Side-chain substitutions in a nanobody against a DeoR-like protein

The target, a DeoR-like protein with a helix-turn-helix domain from Bacteroidota: MLKGERQALILSKLQEDKKVLSSDLSMQLNVSEDTIRRDLKELASEGKLLKVHGGAIITSQNLYAYKENEIYDHDKKL

The starting nanobody: QVQLQESGGGLVQAGGSLRLSCAASGSSVRFLSIGWYRQAPGKQREFVAISFKRGAFVAGSVKGRFTISRDNAKNTVYLQMNSLEPEDTAVYYCNVVYQGQAYWGQGTQVTVSA

The two are predicted to dock like this:
């Protein structure tokens, strides 16, 4: 599995579940937990998630930006 | 505890189609993320697709040919494989993480002949 593809999958799961655990991701994706921790660190440095102990959660900035964009898009569809 | 059983594998000519099933017991699939993986002889296990509770993610190498779906009434996740190629020959496994434990099925063989 390519790194970029794995990271896109992690973000998709995070959007569904709002939180992810490194141990669960390691077992589900069949990769080392160190690989997952490096992925989460890289994604956090890019502002795409918030690292917490043992995993990650959706950021408030992502939630805020998402809601603002949805409101703008609905107005444009008038 | 969850048990997974794959089925639907077999021998098919290139260009053909198969539908694999991952039947779960011990928990409802509507609460689970169920993944599909494959392993060809002498190769590492490769990600194919995952069904989340509502969405899905498909590996780029099979996107457009493979789709994943679920039937909550049958407690089963399906992998529809179209336009099969000899390179798709592998043992196909499904997996799940439930309550901090990984569960894998026993696998189903898919063989694609030229």
């Amino acid at each position: 599995m390519l790194k970029g593809e794995r990271q896109a999958l992690i973000l998709s799961k995070l959007q569904e579940d709002k939180k992810v655990l490194s141990s669960d991701l390691s077992m589900q994706l069949n990769v080392s937990e160190d690989t997952i921790r490096r992925d989460l660190k890289e994604l956090a440095s890019e502002g795409k998630l918030l690292k917490v102990h043992g995993g990650a959660i959706i950021t408030s900035q992502n939630l805020y930006a998402y809601k603002e964009n949805e409101i703008y898009d609905h107005d444009k569809k008038l | 505890q969850v048990q997974l059983q794959e089925s639907g594998g077999g021998l098919v000519q290139a260009g053909g189609s198969l539908r694999l099933s991952c039947a779960a017991s011990g928990s409802s699939v509507r609460f689970l993320s169920i993944g599909w993986y494959r392993q060809a002889p002498g190769k590492q296990r490769e990600f194919v697709a995952i069904s989340f509770k509502r969405g899905a993610f498909v590996a780029g190498s099979v996107k457009g040919r493979f789709t994943i779906s679920r039937d909550n009434a049958k407690n089963t996740v399906y992998l529809q494989m179209n336009s099969l190629e000899p390179e798709d020959t592998a043992v196909y496994y499904c997996n799940v993480v439930y309550q901090g434990q990984a569960y894998w099925g026993q696998g189903t063989q898919v063989t694609v002949s030229a």

The target site was mostly helical. It combined a hydrophobic surface (Ala8, Leu9, Met27, Leu29) with charged residues (Glu5, Lys13, Glu16, Asp17, Asp24) and the polar Ser12 and Gln28. Numbering runs sequentially along each chain and follows no antibody scheme. All structures and binding effects here are computed predictions, not experimental results.

Each trial modified the incumbent, meaning the best design so far, and was compared with it. Substituted residues are always the nanobody's, and the residues they touch are the target's.

1. The first trial put valine in place of Ile50, tyrosine in place of Phe52 and alanine in place of Val97. In CDR2, Ile50 had packed against Leu9 and Gln28, and Phe52 against Leu9, Ser12, Lys13 and Glu16; Val97 in CDR3 had rested on Asp24, Met27 and Gln28. The modelled interaction became much weaker, with no reliable pose. Trimming two hydrophobic side chains while adding a hydroxyl may have loosened the central packing.

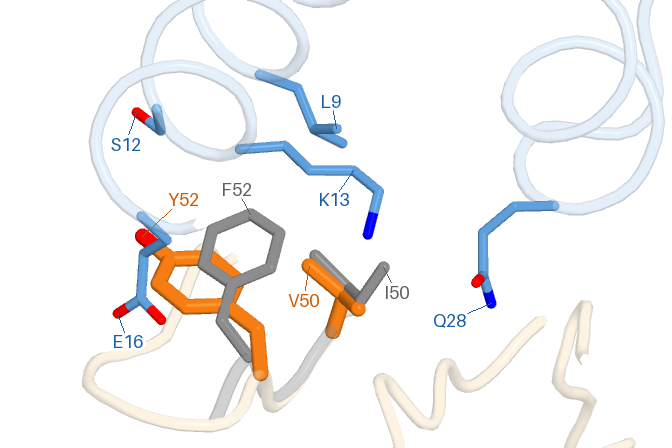
Tyrosine at 52 and valine at 50, overlaid on the earlier pose near Leu9, Lys13 and Gln28, with old side chains gray, new ones orange and target residues blue. In every panel, a dashed line is a polar contact in that particular model; only those that persist from model to model count as bonds in the text.

2. Tryptophan went in place of Phe52, on the Leu9 helix, and lysine in place of Ala102, a CDR3 residue touching Met27. Predicted binding fell sharply, and the nanobody could not be placed with confidence. The larger ring may not have fitted, or the charge may have suited methionine poorly.

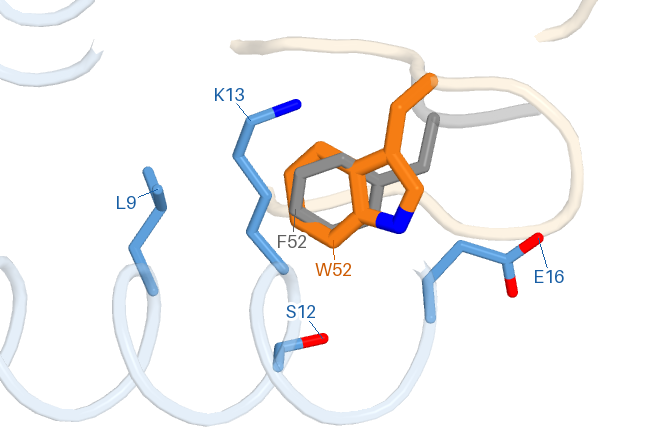
Tryptophan in place of Phe52, with target Leu9, Ser12, Lys13 and Glu16.

3. Valine in place of Ile50 was paired with threonine in place of Asn95, which had hydrogen-bonded from CDR3 to both the backbone and side chain of Gln28. The result was a far weaker modelled interaction and an uncertain pose. Threonine lacks asparagine's amide and probably could not reproduce both bonds.

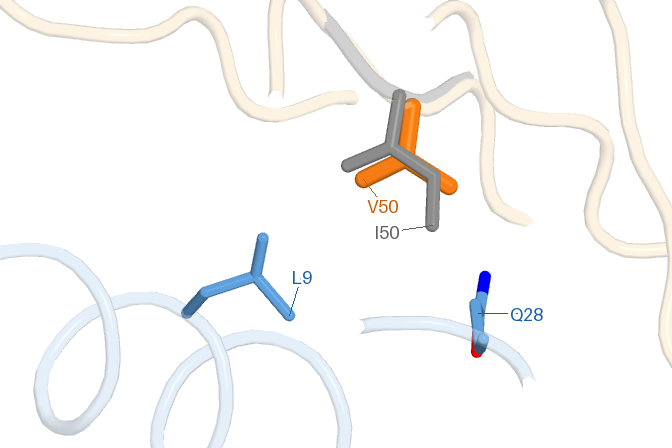
Valine in place of Ile50, with target Leu9 and Gln28.

4. This trial placed valine at Phe52, lysine at Gly55 and leucine at Asn95. Besides the ring's packing and the amide's bonds to Gln28, this involved Gly55 of CDR2, whose backbone had bonded to Glu16. The modelled interaction weakened greatly, and the nanobody adopted a different pose. Val52 and Lys55 only grazed Ala44 and Ser45, while Leu95 packed on the target's Leu50. Losing the ring and amide together plausibly left too little to hold the original site.

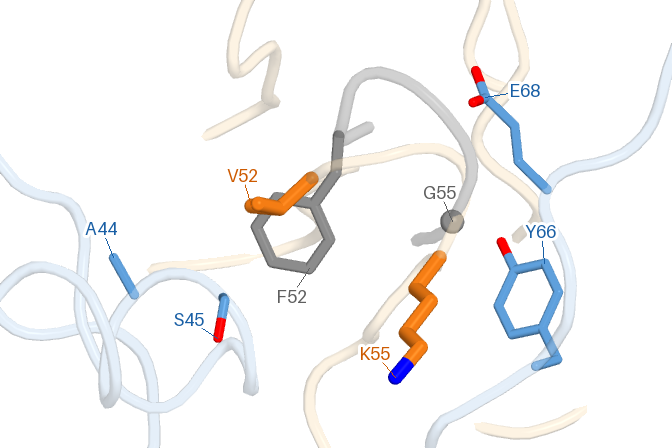
Valine at 52 and lysine at 55, with the old binder overlaid, near target Ala44 and Ser45.

5. Serine went in place of Gly55, beside Glu16, and histidine in place of Gly100, which had only brushed Asp24 and Met27 from CDR3. The modelled interaction got stronger, and this design became the incumbent. Ser55 kept the backbone bond to Glu16 and added a side-chain hydrogen bond, while His100 packed on and hydrogen-bonded to Asp24. Both supplied donors to carboxylates, a likely benefit, though their shares could not be separated.

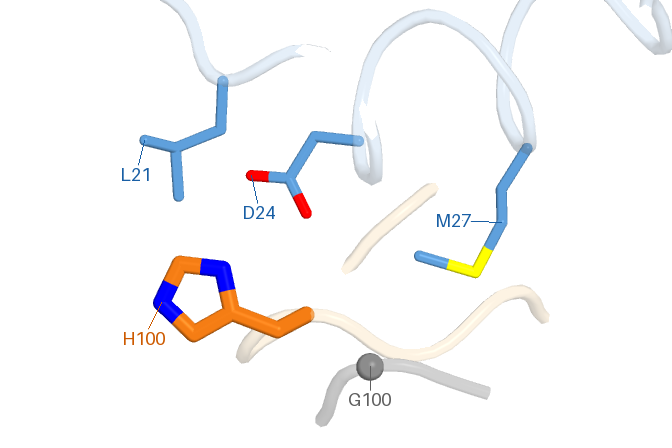
Histidine in place of Gly100, with target Leu21, Asp24 and Met27.

6. The substitutions were leucine in place of Ile50 and tyrosine in place of Phe52, both packing on Leu9, and lysine in place of Ser55, which bonded to Glu16. Computed binding weakened. Leu50 retained isoleucine's contacts, but Tyr52 lost Leu9 while gaining a hydrogen bond to Ser12. Lys55 hardly reached Glu16, and the nanobody's Lys53 and Arg54 lost their backbone bonds to it. The long lysine may have disturbed the loop instead of forming a salt bridge.

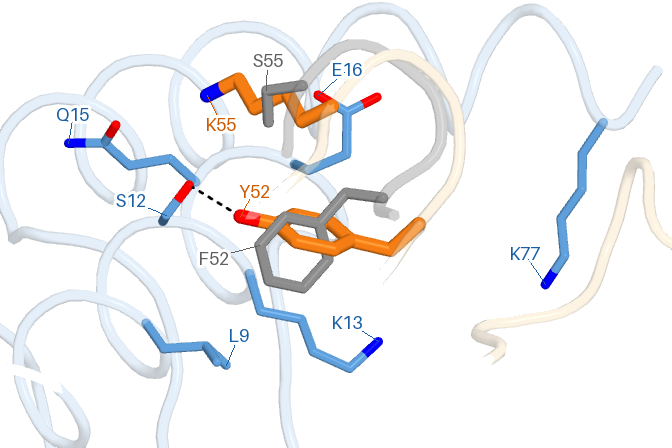
Tyrosine at 52 and lysine at 55, with target Leu9, Ser12, Gln15 and Glu16.

7. Tryptophan went in place of Arg54, serine in place of Phe57 and phenylalanine in place of Val96. Arg54 had bonded to Glu16 through its backbone, Phe57 of CDR2 had covered Glu5, Ala8 and Leu9, and Val96 had skimmed Gln28. The modelled interaction stayed about the same, so the incumbent stood. Trp54 kept the backbone bond and packed on Glu16, as did the nanobody's Lys53. Phe96 remained marginal, and Ser57 scarcely touched Leu9. The added packing may have offset the missing ring.

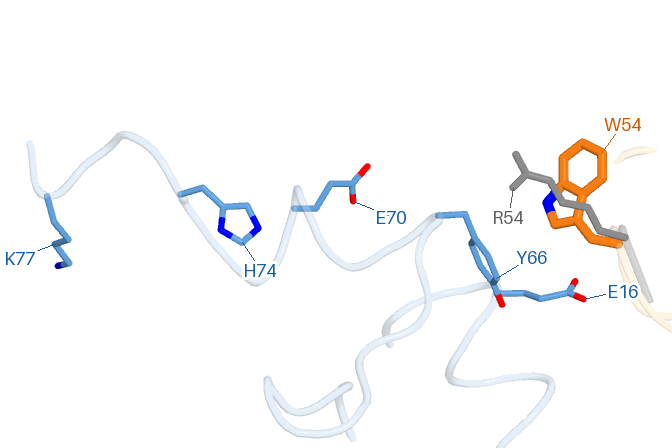
Tryptophan in place of Arg54, with target Glu16, Tyr66 and Glu70.

8. Next came tryptophan in place of Phe57, over Ala8 and Leu9, and glutamate in place of Asn95, the partner of Gln28. A much weaker interaction was predicted, without a dependable pose. A charged glutamate cannot donate hydrogen bonds as the amide did, and the larger ring may have added crowding.

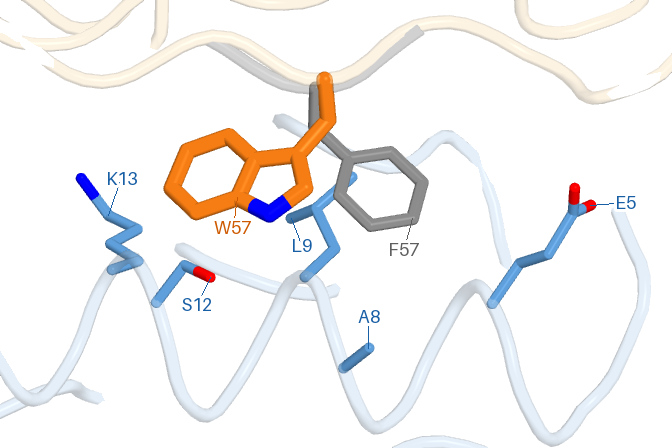
Tryptophan in place of Phe57, overlaid on the earlier pose near target Glu5, Ala8 and Leu9.

9. Glutamate went in place of Phe57, near Glu5, Ala8 and Leu9, and proline in place of Ala102, against Met27. The modelled interaction got weaker. Pro102 still touched Met27, but Glu57 kept only Leu9. Elsewhere, the nanobody's Ser33 lost its hydrogen bond to Lys13, and Ile50 lost Leu9. A carboxylate probably suited this hydrophobic patch beside Glu5 poorly, although proline could also have distorted CDR3.

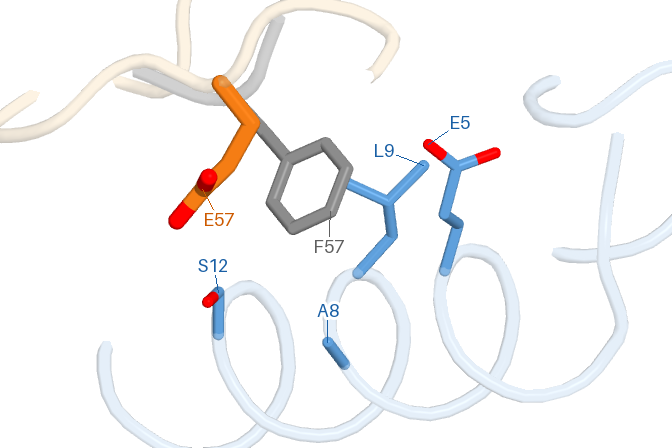
Glutamate in place of Phe57, with target Glu5, Ala8, Leu9 and Ser12.

10. This trial combined threonine in place of Ser33, valine in place of Ile50 and leucine in place of Arg54. Ser33 in CDR1 had bonded to Lys13 and, through its backbone, to Gln28; Ile50 had touched Leu9 and Gln28, and Arg54 had touched Glu16. Predicted binding was essentially unchanged, and the substitutions were not kept. Thr33 preserved both bonds and packed on Gln28, a contact Val50 gave up. Leu54 kept the backbone bond and packed on Glu16, and the nanobody's Val97 gained a backbone bond to Gln28. Valine at 50 was therefore tolerable here, suggesting that its companions mattered in trials 1 and 3.

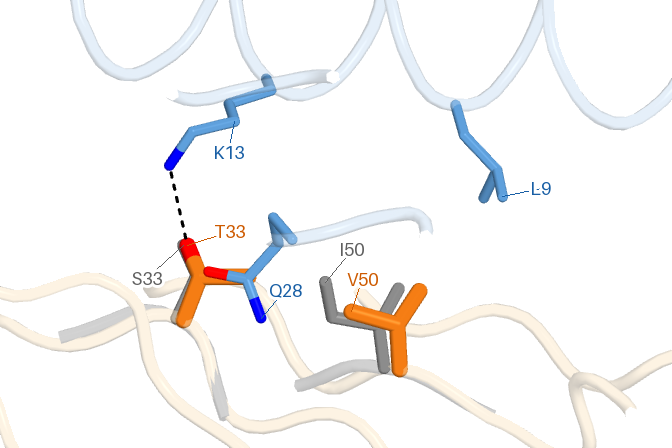
Threonine at 33 and valine at 50, with target Leu9, Lys13 and Gln28.

11. Lysine went in place of Ala59 in CDR2, and tryptophan in place of Gln101 in CDR3. The old residues had made only glancing contact with Glu5 and Met27, respectively. The modelled interaction weakened drastically, leaving no trustworthy pose. Such slight contacts do not explain the loss.

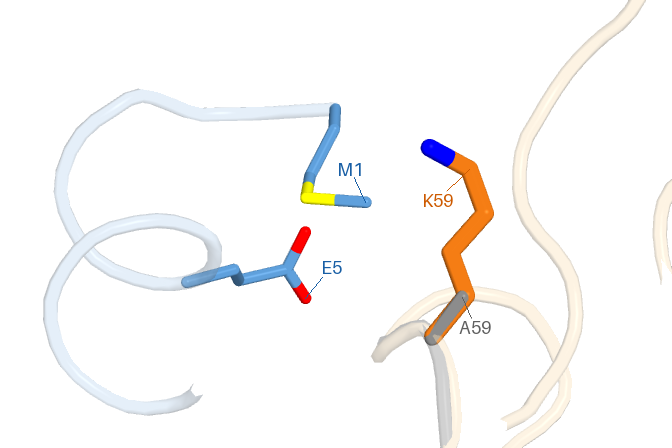
Lysine in place of Ala59, overlaid on the earlier pose near target Met1 and Glu5.

12. Arginine in place of Ser55, the partner of Glu16, accompanied glutamate in place of Val97, which lay on Asp24, Met27 and Gln28. Binding was computed to be far weaker, and the pose was unresolved. Glutamate would bring like charge close to Asp24, while arginine might upset the loop around Glu16.

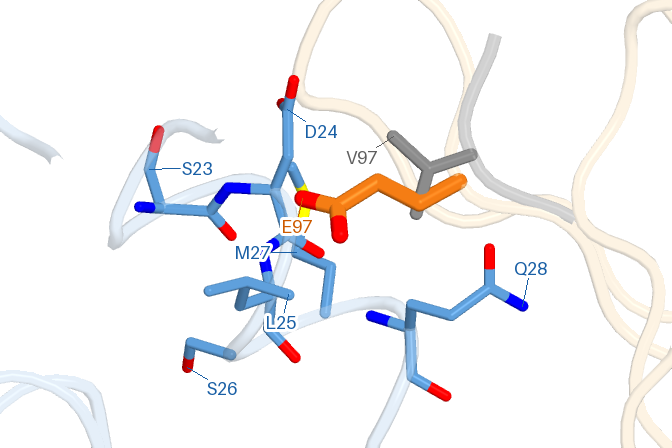
Glutamate in place of Val97, overlaid on the earlier pose near target Asp24, Met27 and Gln28.

13. Tyrosine went in place of both Gly35, a CDR1 residue just reaching Gln28, and Asn95, which bonded to it. The modelled interaction became much weaker, and no convincing placement emerged. Two large rings probably crowded Gln28, besides removing its amide partner.

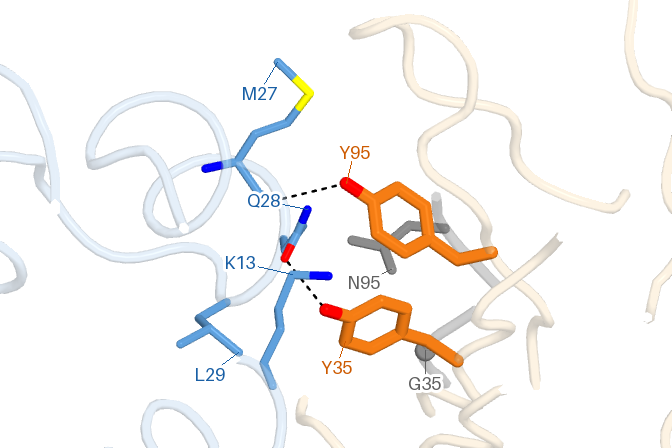
Tyrosines at 35 and 95, with target Lys13, Met27, Gln28 and Leu29.

14. The trial introduced valine in place of Ile50, by Leu9 and Gln28, histidine in place of Ala59, near Glu5, and serine in place of Asn95, at Gln28. Predicted binding dropped steeply, with the pose in doubt. Serine was probably too short to make both of the amide's bonds, though histidine may also have contributed.

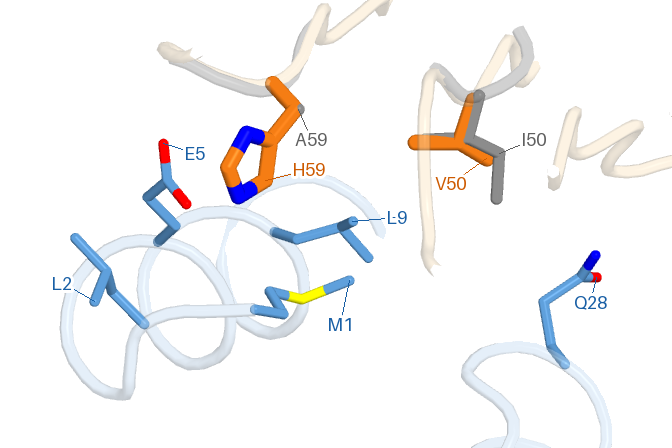
Valine at 50 and histidine at 59, overlaid on the earlier pose near target Glu5, Leu9 and Gln28.

15. Leucine went in place of both Ser33 and Val97, and glutamate in place of Ser55. The serines had bonded to Lys13 and Glu16, respectively, and the valine had packed on Asp24, Met27 and Gln28. The modelled interaction was far weaker and lacked a credible pose. Leucine's side chain cannot hydrogen-bond to Lys13, glutamate would be expected to repel Glu16, and position 97 may have had no spare room.

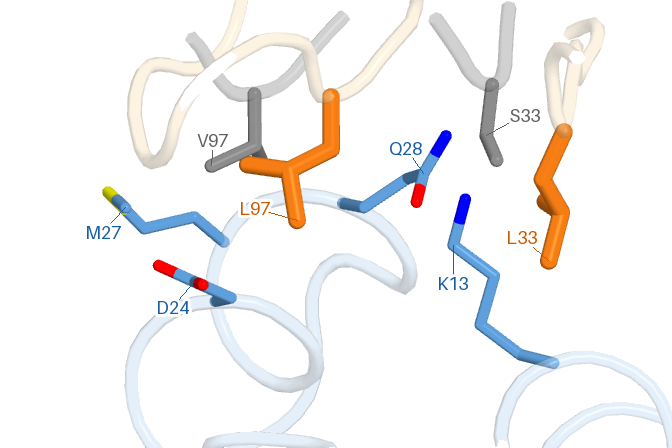
Leucines at 33 and 97, with target Lys13, Asp24, Met27 and Gln28.

16. Tyrosine went in place of Phe31, aspartate in place of Ser33 and arginine in place of Gln101. Phe31 in CDR1 had made no steady contact, Ser33 had bonded to Lys13 and Gln28, and Gln101 had grazed Met27. The modelled interaction strengthened, giving a new incumbent. Asp33 formed a salt bridge with Lys13 and kept the backbone bond to Gln28, while Tyr31 and Arg101 added no contacts. The nanobody's Ser55 gained a bond to Ser12, and Val97 a backbone bond to Gln28. The salt bridge plausibly outweighed the like charges now near each other (Asp33 with Glu16 and Asp17, and the nanobody's Lys53 with Lys13), but aspartate was never tested alone.

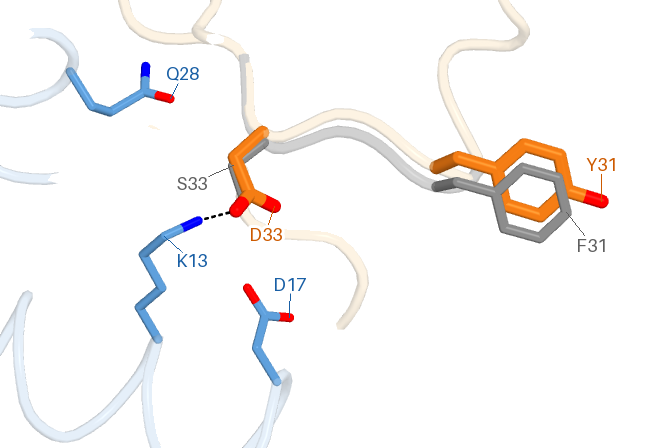
Aspartate at 33 and tyrosine at 31, with target Lys13, Asp17 and Gln28.

The best design came from trial 16 and carried Tyr31, Asp33, Ser55, His100 and Arg101: QVQLQESGGGLVQAGGSLRLSCAASGSSVRYLDIGWYRQAPGKQREFVAISFKRSAFVAGSVKGRFTISRDNAKNTVYLQMNSLEPEDTAVYYCNVVYQHRAYWGQGTQVTVSA

Its interface was confidently modelled, and its predicted binding was stronger than the starting nanobody's.

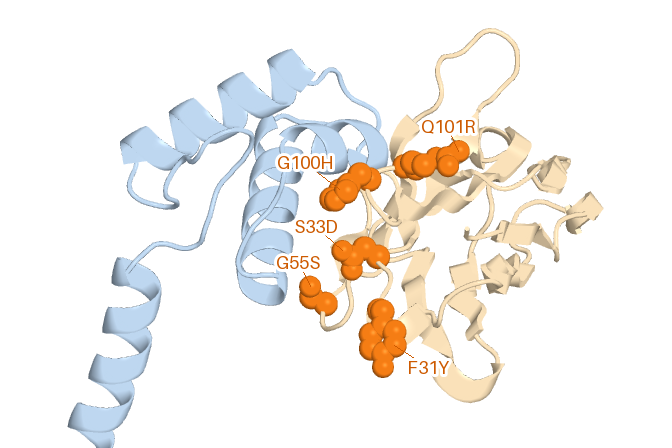
The final complex, with the target pale blue, the nanobody pale orange and side chains differing from the start as orange spheres.

For this target, the predictions favored a hydrophobic cover over Leu9, supplied by the nanobody's Phe47, Phe52 and Phe57, and an amide at 95 to hold Gln28, supported by Tyr37 and a compact Val97. Every variant altering 52, 95 or 97 had weaker modelled binding, although each carried other substitutions too.

Around that core, they favored matched polar partners: aspartate at 33 for the target's Lys13, lysine at 53 for Asp17, a small hydroxyl at 55 for Glu16 and histidine at 100 for Asp24. Position 54 bonded through its backbone and accepted varied side chains. With the same caution about combined substitutions, the predictions argued against long charged residues at 55, acids at 57, 95 or 97, and added bulk at 35 or 59.